Student: The target is an mRNA interferase from Eubacteriales.

Target sequence: MMEIKRGDIWMVDFGPPEDNEDHLQHSIRPVVIVSNNRANEHSMVLHAVPLTSKINKKRYMPTHVFINGFQAEGLDRHSIALCEQLCCVRYGDLMRQVGKVSTFQMLKITLGMQIQLGMVGKYNE

Starting binder: MSMIDVDKIKSEEDTYEAREILKPYVSALKAGNDDVSSEEERMILRLMPYFYENDQETLMKIL

The predicted pose of the binder on its target:
């Protein structure tokens, strides 16, 4: 049984690109596991935030979290965590662990998810 | 360590005090020192959305 922890970076097979017209790239992508560790241990469904190394000039969004690739274990390049693309991942679609983010990087990803999910501001009251 | 209750932050003075209490813990985390307690991590996690909504200058200094 693979041991999967919140903050780990895994390569995931998202399946065929039939829905690629919505600007999501699907093939095999790195993701950060963001589901809690009790769920990760007991569920065949996990939650993750995908990473992209396609860094554009105007990439600011509060849900895009820069990951310094030299401060994350196992990465060799910078990435952006796309918190607005938070998704389900099946345990069987996890291919291999490639690294993990730092505690501080995970805190920033958590804020990005809270923003995406309306947990900050007027939706928090 | 001091615990900050986000639900009791009511004034600019409370916000300033919360920022000063958090400063050394966030600085340690930014430097890669993950020797921060679970309570300190939860406190930071509770305060970051507050700063995002109410004091983005402080949030930018944290980040």

Tutor: Every structure here, like every gain, loss or neutral effect, is computed rather than measured.

Student: What happens with D to Q at position 34, E to Y at position 53 and I to F at position 62?

Tutor: That variant is a predicted loss, so the starting design remains the current lead. In it, the binder's loop residue D34 hydrogen bonds to target T103, E53 in the second helix rests against target G121, and I62 in the third grazes target F104. The variant has no reliable placement on the target, so its new contacts are unknown.

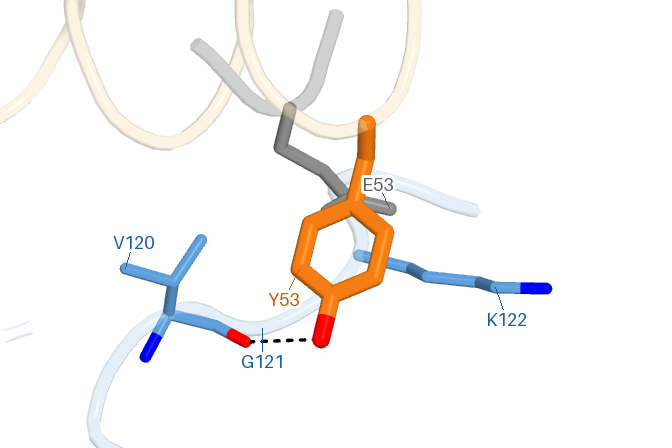
E to Y at position 53 near target V120, G121 and K122, with the old side chain gray, the new one orange and target residues blue. In every panel, a dashed line is a polar contact in that particular model; some don't hold up in repeat predictions, and the text doesn't count them.

Student: And Y to L at position 52, with L to V at position 63?

Tutor: A predicted loss, and neither is kept. The binder's Y52 spreads its ring across target P62, I115 and V120, while its terminal L63 meets target F104 and K108. Both replacements are smaller and might cover less of that surface, but the modelled complex is too uncertain to tell.

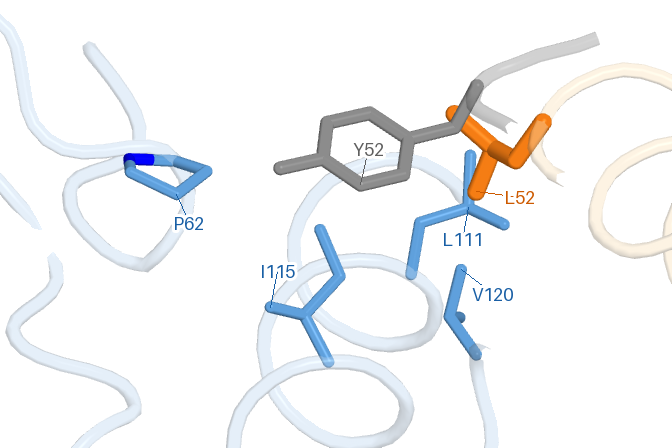
Y to L at position 52, beside target P62, L111, I115 and V120.

Student: How about D to F at position 34 and E to Y at position 41?

Tutor: The pair brings a predicted loss and is dropped. Phenylalanine cannot make the side-chain hydrogen bond that binder D34 offers target T103. Tyrosine adds bulk where E41, in the second helix, only brushes target T103 and L107. Either could matter, and no dependable binding arrangement emerges.

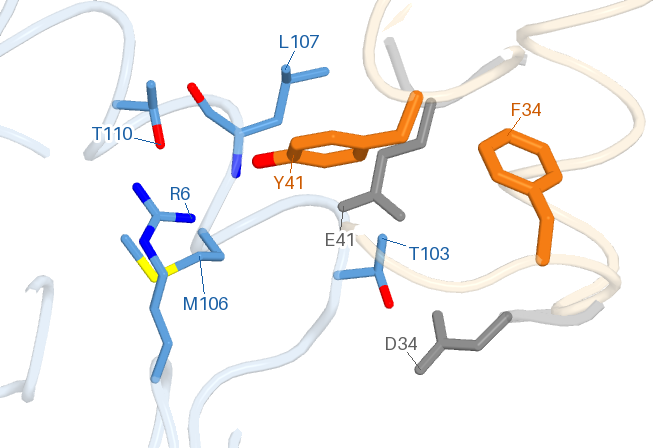
E to Y at position 41 and D to F at position 34, with target R6, T103, M106, L107 and T110.

Student: What about L to Y at position 59 and L to V at position 63?

Tutor: The prediction is essentially unchanged, and the current lead stays. In the binder's third helix, Y59 settles against target L111, which leucine hardly reached. However, V63 keeps only target K108, giving up F104, and binder M48 leaves target L107. These effects may cancel. Since valine is tolerated here, the earlier loss it shared may owe more to replacing Y52.

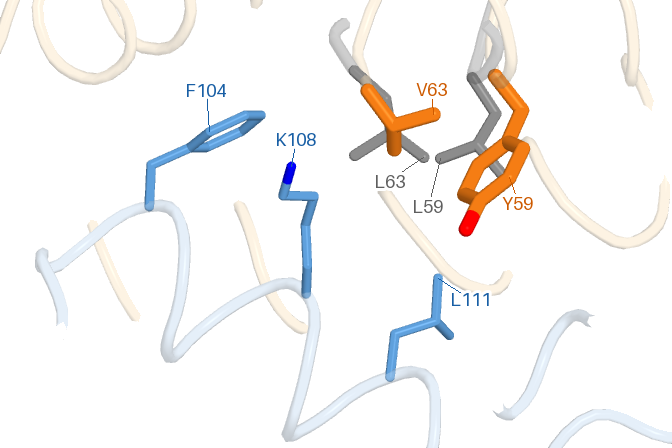
L to V at position 63 and L to Y at position 59, near target F104, K108 and L111.

Student: Suppose we take E to V at position 53 and L to Y at position 63?

Tutor: We get a predicted loss and keep neither. The binder's contacts at stake are E53 with target G121, and L63 with target F104 and K108. Valine is shorter than glutamate and less suited to a helix, but without a trustworthy complex I cannot separate its effect from tyrosine's.

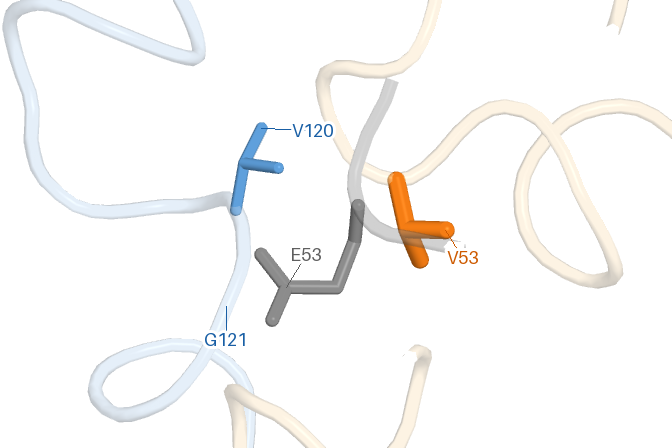
E to V at position 53 near target V120 and G121, with the variant superimposed on the earlier design's pose.

Student: What do K to V at position 30 and E to D at position 41 do?

Tutor: They produce a predicted loss, leaving the current lead in place. K30, in the binder's first helix, lies against target F104; lysine's long carbon chain can pack on a ring despite its charged tip. Both substitutions shorten side chains and favor helices less, which may contribute, though where this variant sits is unclear.

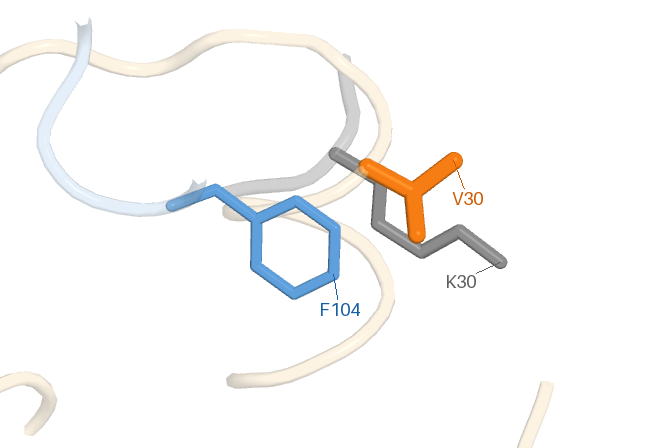
K to V at position 30 beside target F104, with the variant overlaid on the earlier design's pose.

Student: And D to E at position 34, with M to I at position 48?

Tutor: This is a predicted gain and becomes the current lead. One carbon longer, binder E34 keeps the hydrogen bond to target T103 and also packs against it. In the second helix, I48 retains methionine's contacts with target L107 and L111 but not K108. Elsewhere, binder I44 picks up target L107 and Y52 picks up L111, while the binder's P49, Y52 and L63 release target L111, P62 and K108, respectively. Neither substitution can take the credit alone.

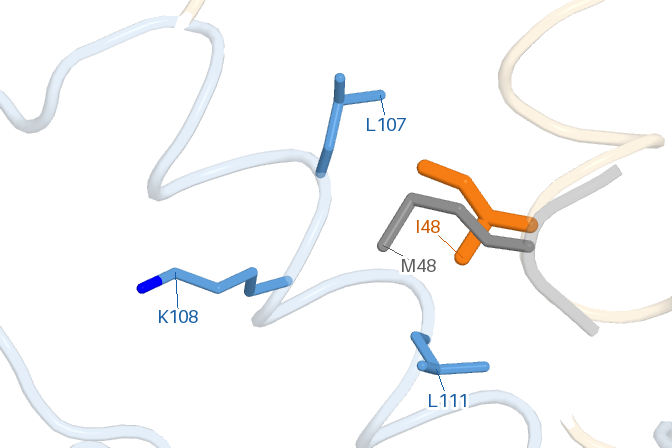
M to I at position 48, facing target L107, K108 and L111.

Student: What does M to N at position 60 do by itself?

Tutor: It gives a large predicted gain and is carried forward. Neither residue at this third-helix position touches the target consistently, and the only difference elsewhere is that binder E53 stops packing on target G121. The contacts therefore don't explain the result. A polar residue might suit the binder's own fold or surface better, but that is conjecture.

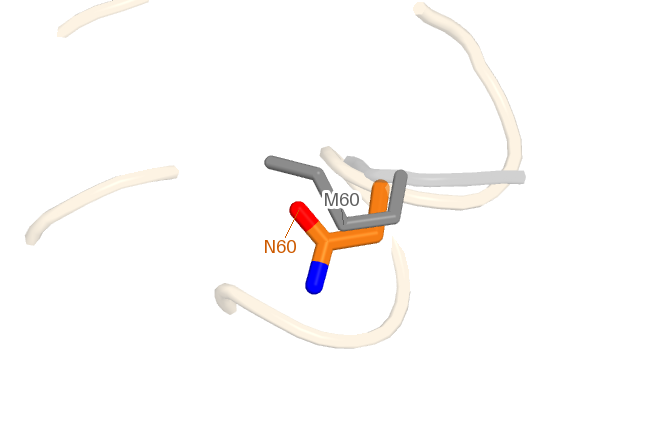
M to N at position 60, with no target residue close enough to draw.

Student: How do L to P at position 45, Y to E at position 52 and L to A at position 63 fare?

Tutor: The predicted loss is large, and all are discarded. In the current lead, L45 covers target L107 and T110, Y52 covers target L111, I115, V120 and G121, and L63 meets target F104. Proline can disrupt the second helix, glutamate brings charge to a greasy patch, and alanine has little reach. Any could contribute, and the variant finds no convincing placement.

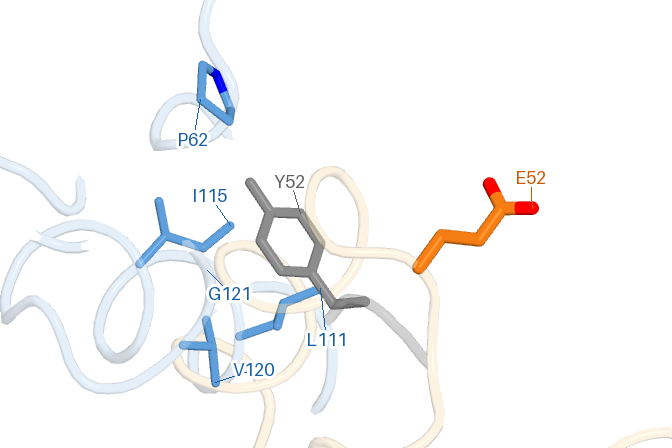
Y to E at position 52 near target P62, L111, I115, V120 and G121, with the variant superimposed on the earlier design's pose.

Student: What about E to Q at position 41 and P to A at position 49?

Tutor: Together they make a predicted gain, giving a new current lead. Binder Q41 packs against target T103, where glutamate had no lasting contact. A49 keeps target V120 but gives up proline's contact with Q114. Alanine restores a backbone hydrogen bond donor, so the second helix may sit differently. The binder's L45 gains target L111, Y52 hydrogen bonds to target Y123, and E53 regains target G121. Meanwhile, binder E34 stops packing on target T103, and I44 and L45 withdraw from target L107.

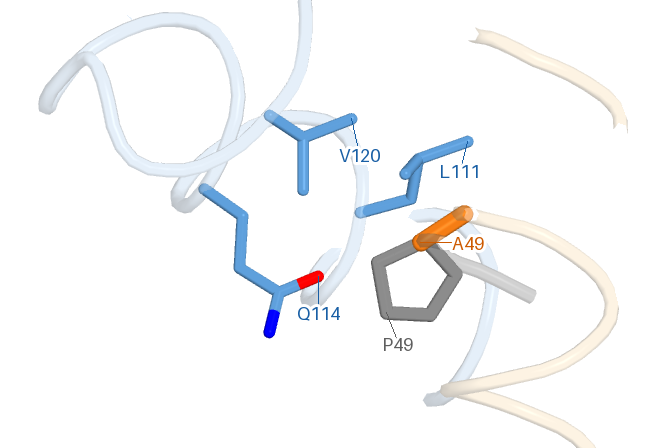
P to A at position 49, near target L111, Q114 and V120.

Student: And E to Y at position 34, Q to K at position 41 and L to P at position 45?

Tutor: A large predicted loss, so the current lead stands. The first two replace binder residues touching target T103, and the third removes a leucine lying across target T110, L111 and Q114. No reliable complex emerges. Both variants with proline at 45 suffer heavily, which suggests helix disruption, though neither isolates it.

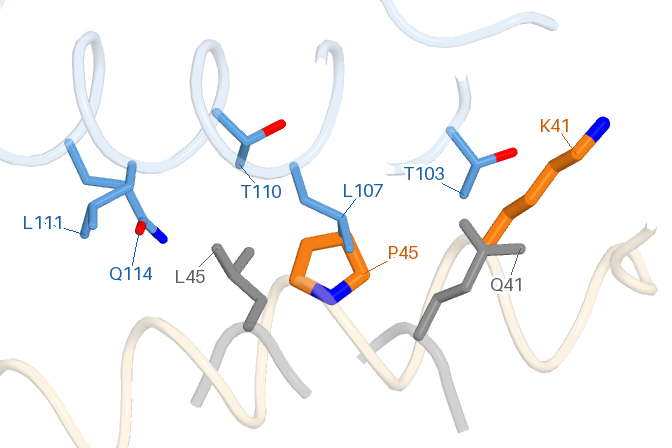
L to P at position 45 and Q to K at position 41, with target T103, L107, T110, L111 and Q114.

Student: What comes of I to V at position 44 and E to M at position 53?

Tutor: The result is a predicted loss, and neither is adopted. Binder V44 skims target L107 much as isoleucine does. M53 preserves packing on target V120 and G121 but lacks glutamate's hydrogen bond to the G121 backbone, and binder Y52 loses its bond to target Y123. Packing alone may not replace those polar links.

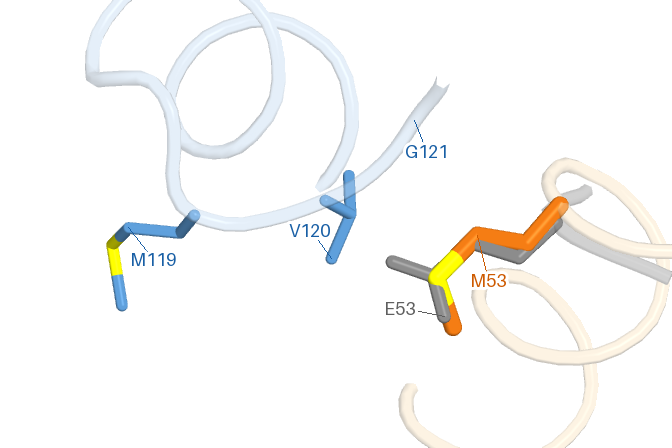
E to M at position 53, beside target M119, V120 and G121.

Student: How about Y to F at position 52 and E to P at position 53?

Tutor: That pair is set aside after a large predicted loss. Phenylalanine lacks the hydroxyl of binder Y52, which hydrogen bonds to target Y123. Proline removes the side chain bonding to target G121 and may bend the helix. With the placement uncertain, these remain chemical inferences.

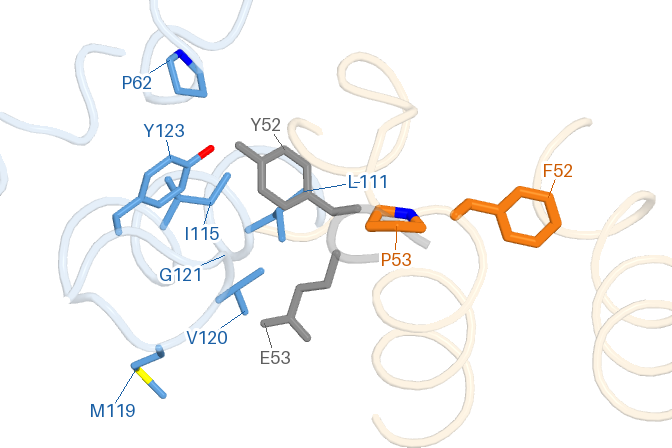
Y to F at position 52 and E to P at position 53, overlaid on the earlier design's pose with target P62, L111, I115, M119, V120, G121 and Y123.

Student: And E to S at position 53 alone?

Tutor: It causes a large predicted loss and is not kept. Binder S53 still hydrogen bonds to the backbone of target G121, but no longer packs on V120 or G121, and binder A49 also loses target V120. Taken with the methionine variant, this suggests the position benefits from both length and a polar tip.

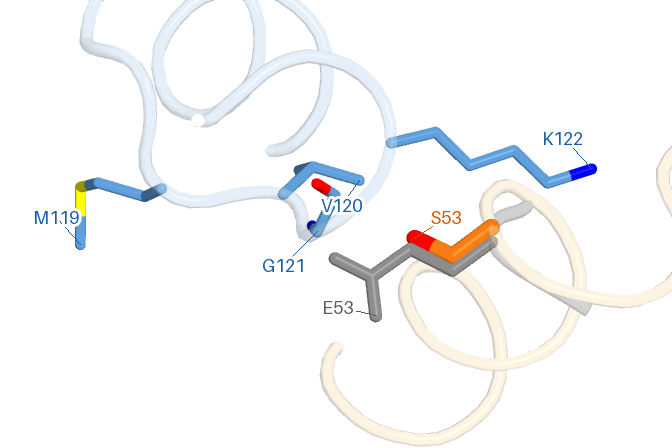
E to S at position 53, near target M119, V120, G121 and K122.

Student: What happens with L to H at position 45 and A to L at position 49?

Tutor: The current lead stays, as the predicted loss is large. Binder H45 keeps target T110 and hydrogen bonds to Q114, but abandons L111. L49 meets target Q114 instead of V120, and binder Y52 trades its bond to target Y123 for packing on L111. A new hydrogen bond apparently cannot offset a more polar, bulkier helix face.

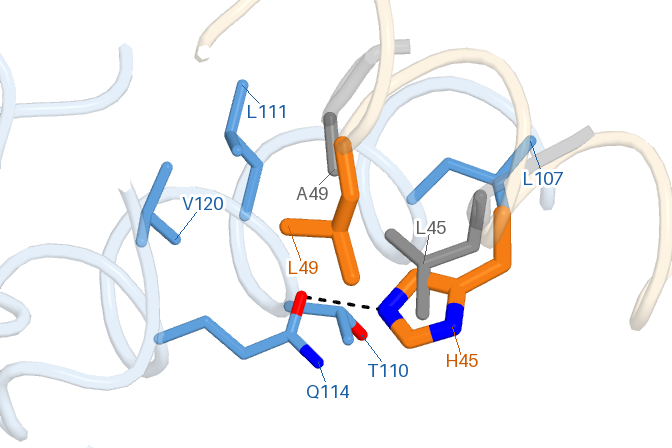
L to H at position 45 and A to L at position 49, with target L107, T110, L111, Q114 and V120.

Student: What about T to V at position 15, A to M at position 28 and I to M at position 48?

Tutor: These yield a predicted gain and form the new current lead. Binder M48 spans target L107, K108 and L111, where isoleucine had come to touch only L111. Binder E34 and I44 resume packing on target T103 and L107, respectively. Methionine's flexible reach may help, although the earlier variant removing it also gained. Positions 15 and 28, in the first helix, have no steady target contact before or after, but could act through the fold.

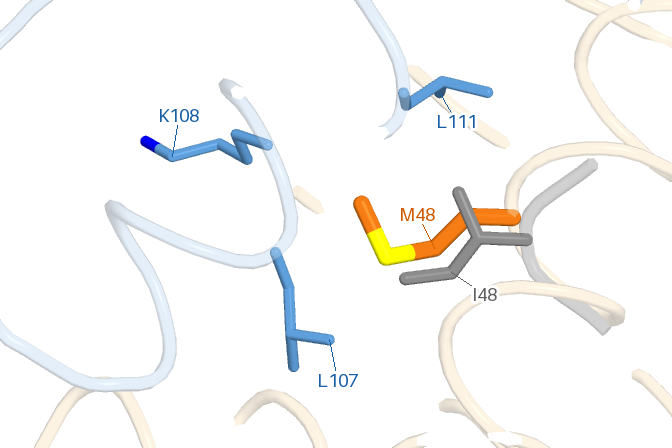
I to M at position 48, facing target L107, K108 and L111.

Student: And E to D at position 34, with Q to R at position 41?

Tutor: There is no appreciable predicted change, so the current lead is retained. Binder D34 still packs against target T103 and hydrogen bonds to it, though glutamate's additional backbone bond disappears. R41 packs on that threonine as glutamine does. This corner seems to accept more than one polar combination.

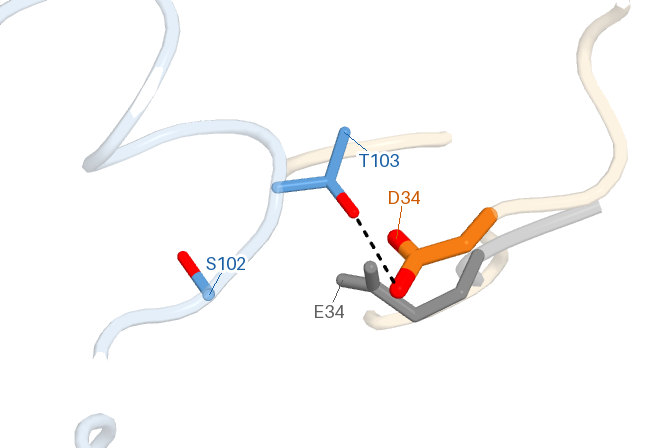
E to D at position 34, beside target S102 and T103.

Student: What do L to S at position 29, K to L at position 30 and L to T at position 63 do?

Tutor: The predicted effect is neutral, and they are not carried forward. Binder S29 keeps target F104 but loses T103, L30 leaves target F104 and merely grazes Q71, and T63 preserves leucine's contact with F104. Binder Y25 moves onto target F104 and L107, and Q41 also reaches L107, perhaps compensating.

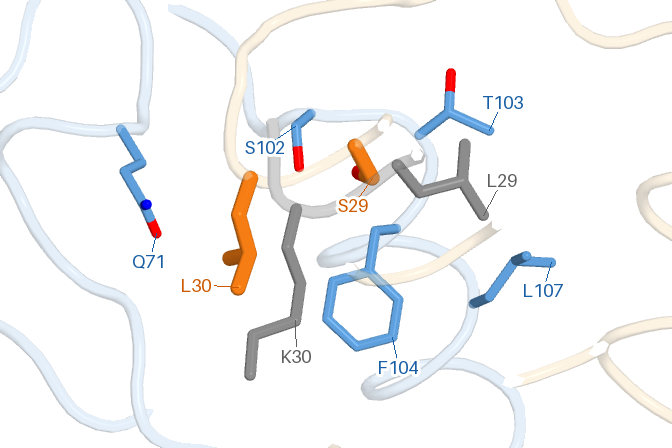
L to S at position 29 and K to L at position 30, with target Q71, S102, T103, F104 and L107.

Student: Which design is best overall?

Tutor: The current lead, a large predicted gain over the start, with a confidently modelled interface. It carries V15, M28, E34, Q41, A49 and N60, with methionine restored at 48.

Best design: MSMIDVDKIKSEEDVYEAREILKPYVSMLKAGNEDVSSEEQRMILRLMAYFYENDQETLNKIL

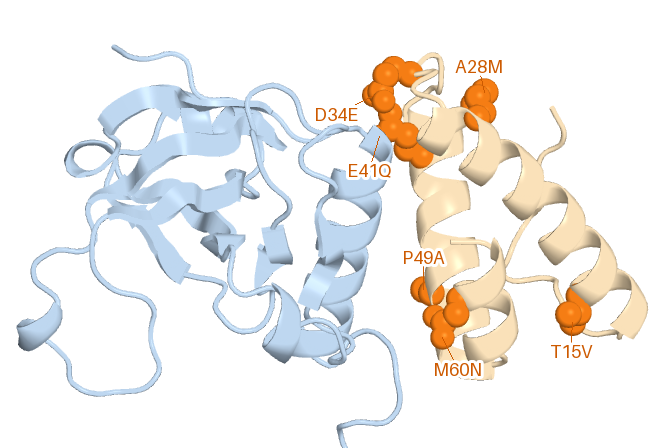
The whole final complex, with the target pale blue, the binder pale orange and side chains differing from the start as orange spheres.

Student: So what does this target want from a binder?

Tutor: The predictions favor an unbroken second helix with hydrophobic side chains along the target's L107 to I115 stretch: binder I44, L45 and M48, then a small A49 against target V120. They favor tyrosine at binder position 52, covering target P62, I115 and V120 and bonding to Y123, and glutamate at 53, combining packing with a bond to the G121 backbone.

At the other end, target T103 suits an acidic residue at binder position 34 and glutamine or arginine at 41. Target F104 is surrounded by binder V26, L29, K30 and L63, with some room for variation at the last three. Away from the interface, asparagine is favored over methionine at 60.

The clearest thing to avoid is shortening binder E53 to serine. On the weaker evidence of combined substitutions, the predictions also discourage proline in the second helix, aromatic residues at 34, histidine at 45 alongside a bulkier 49, and replacing Y52.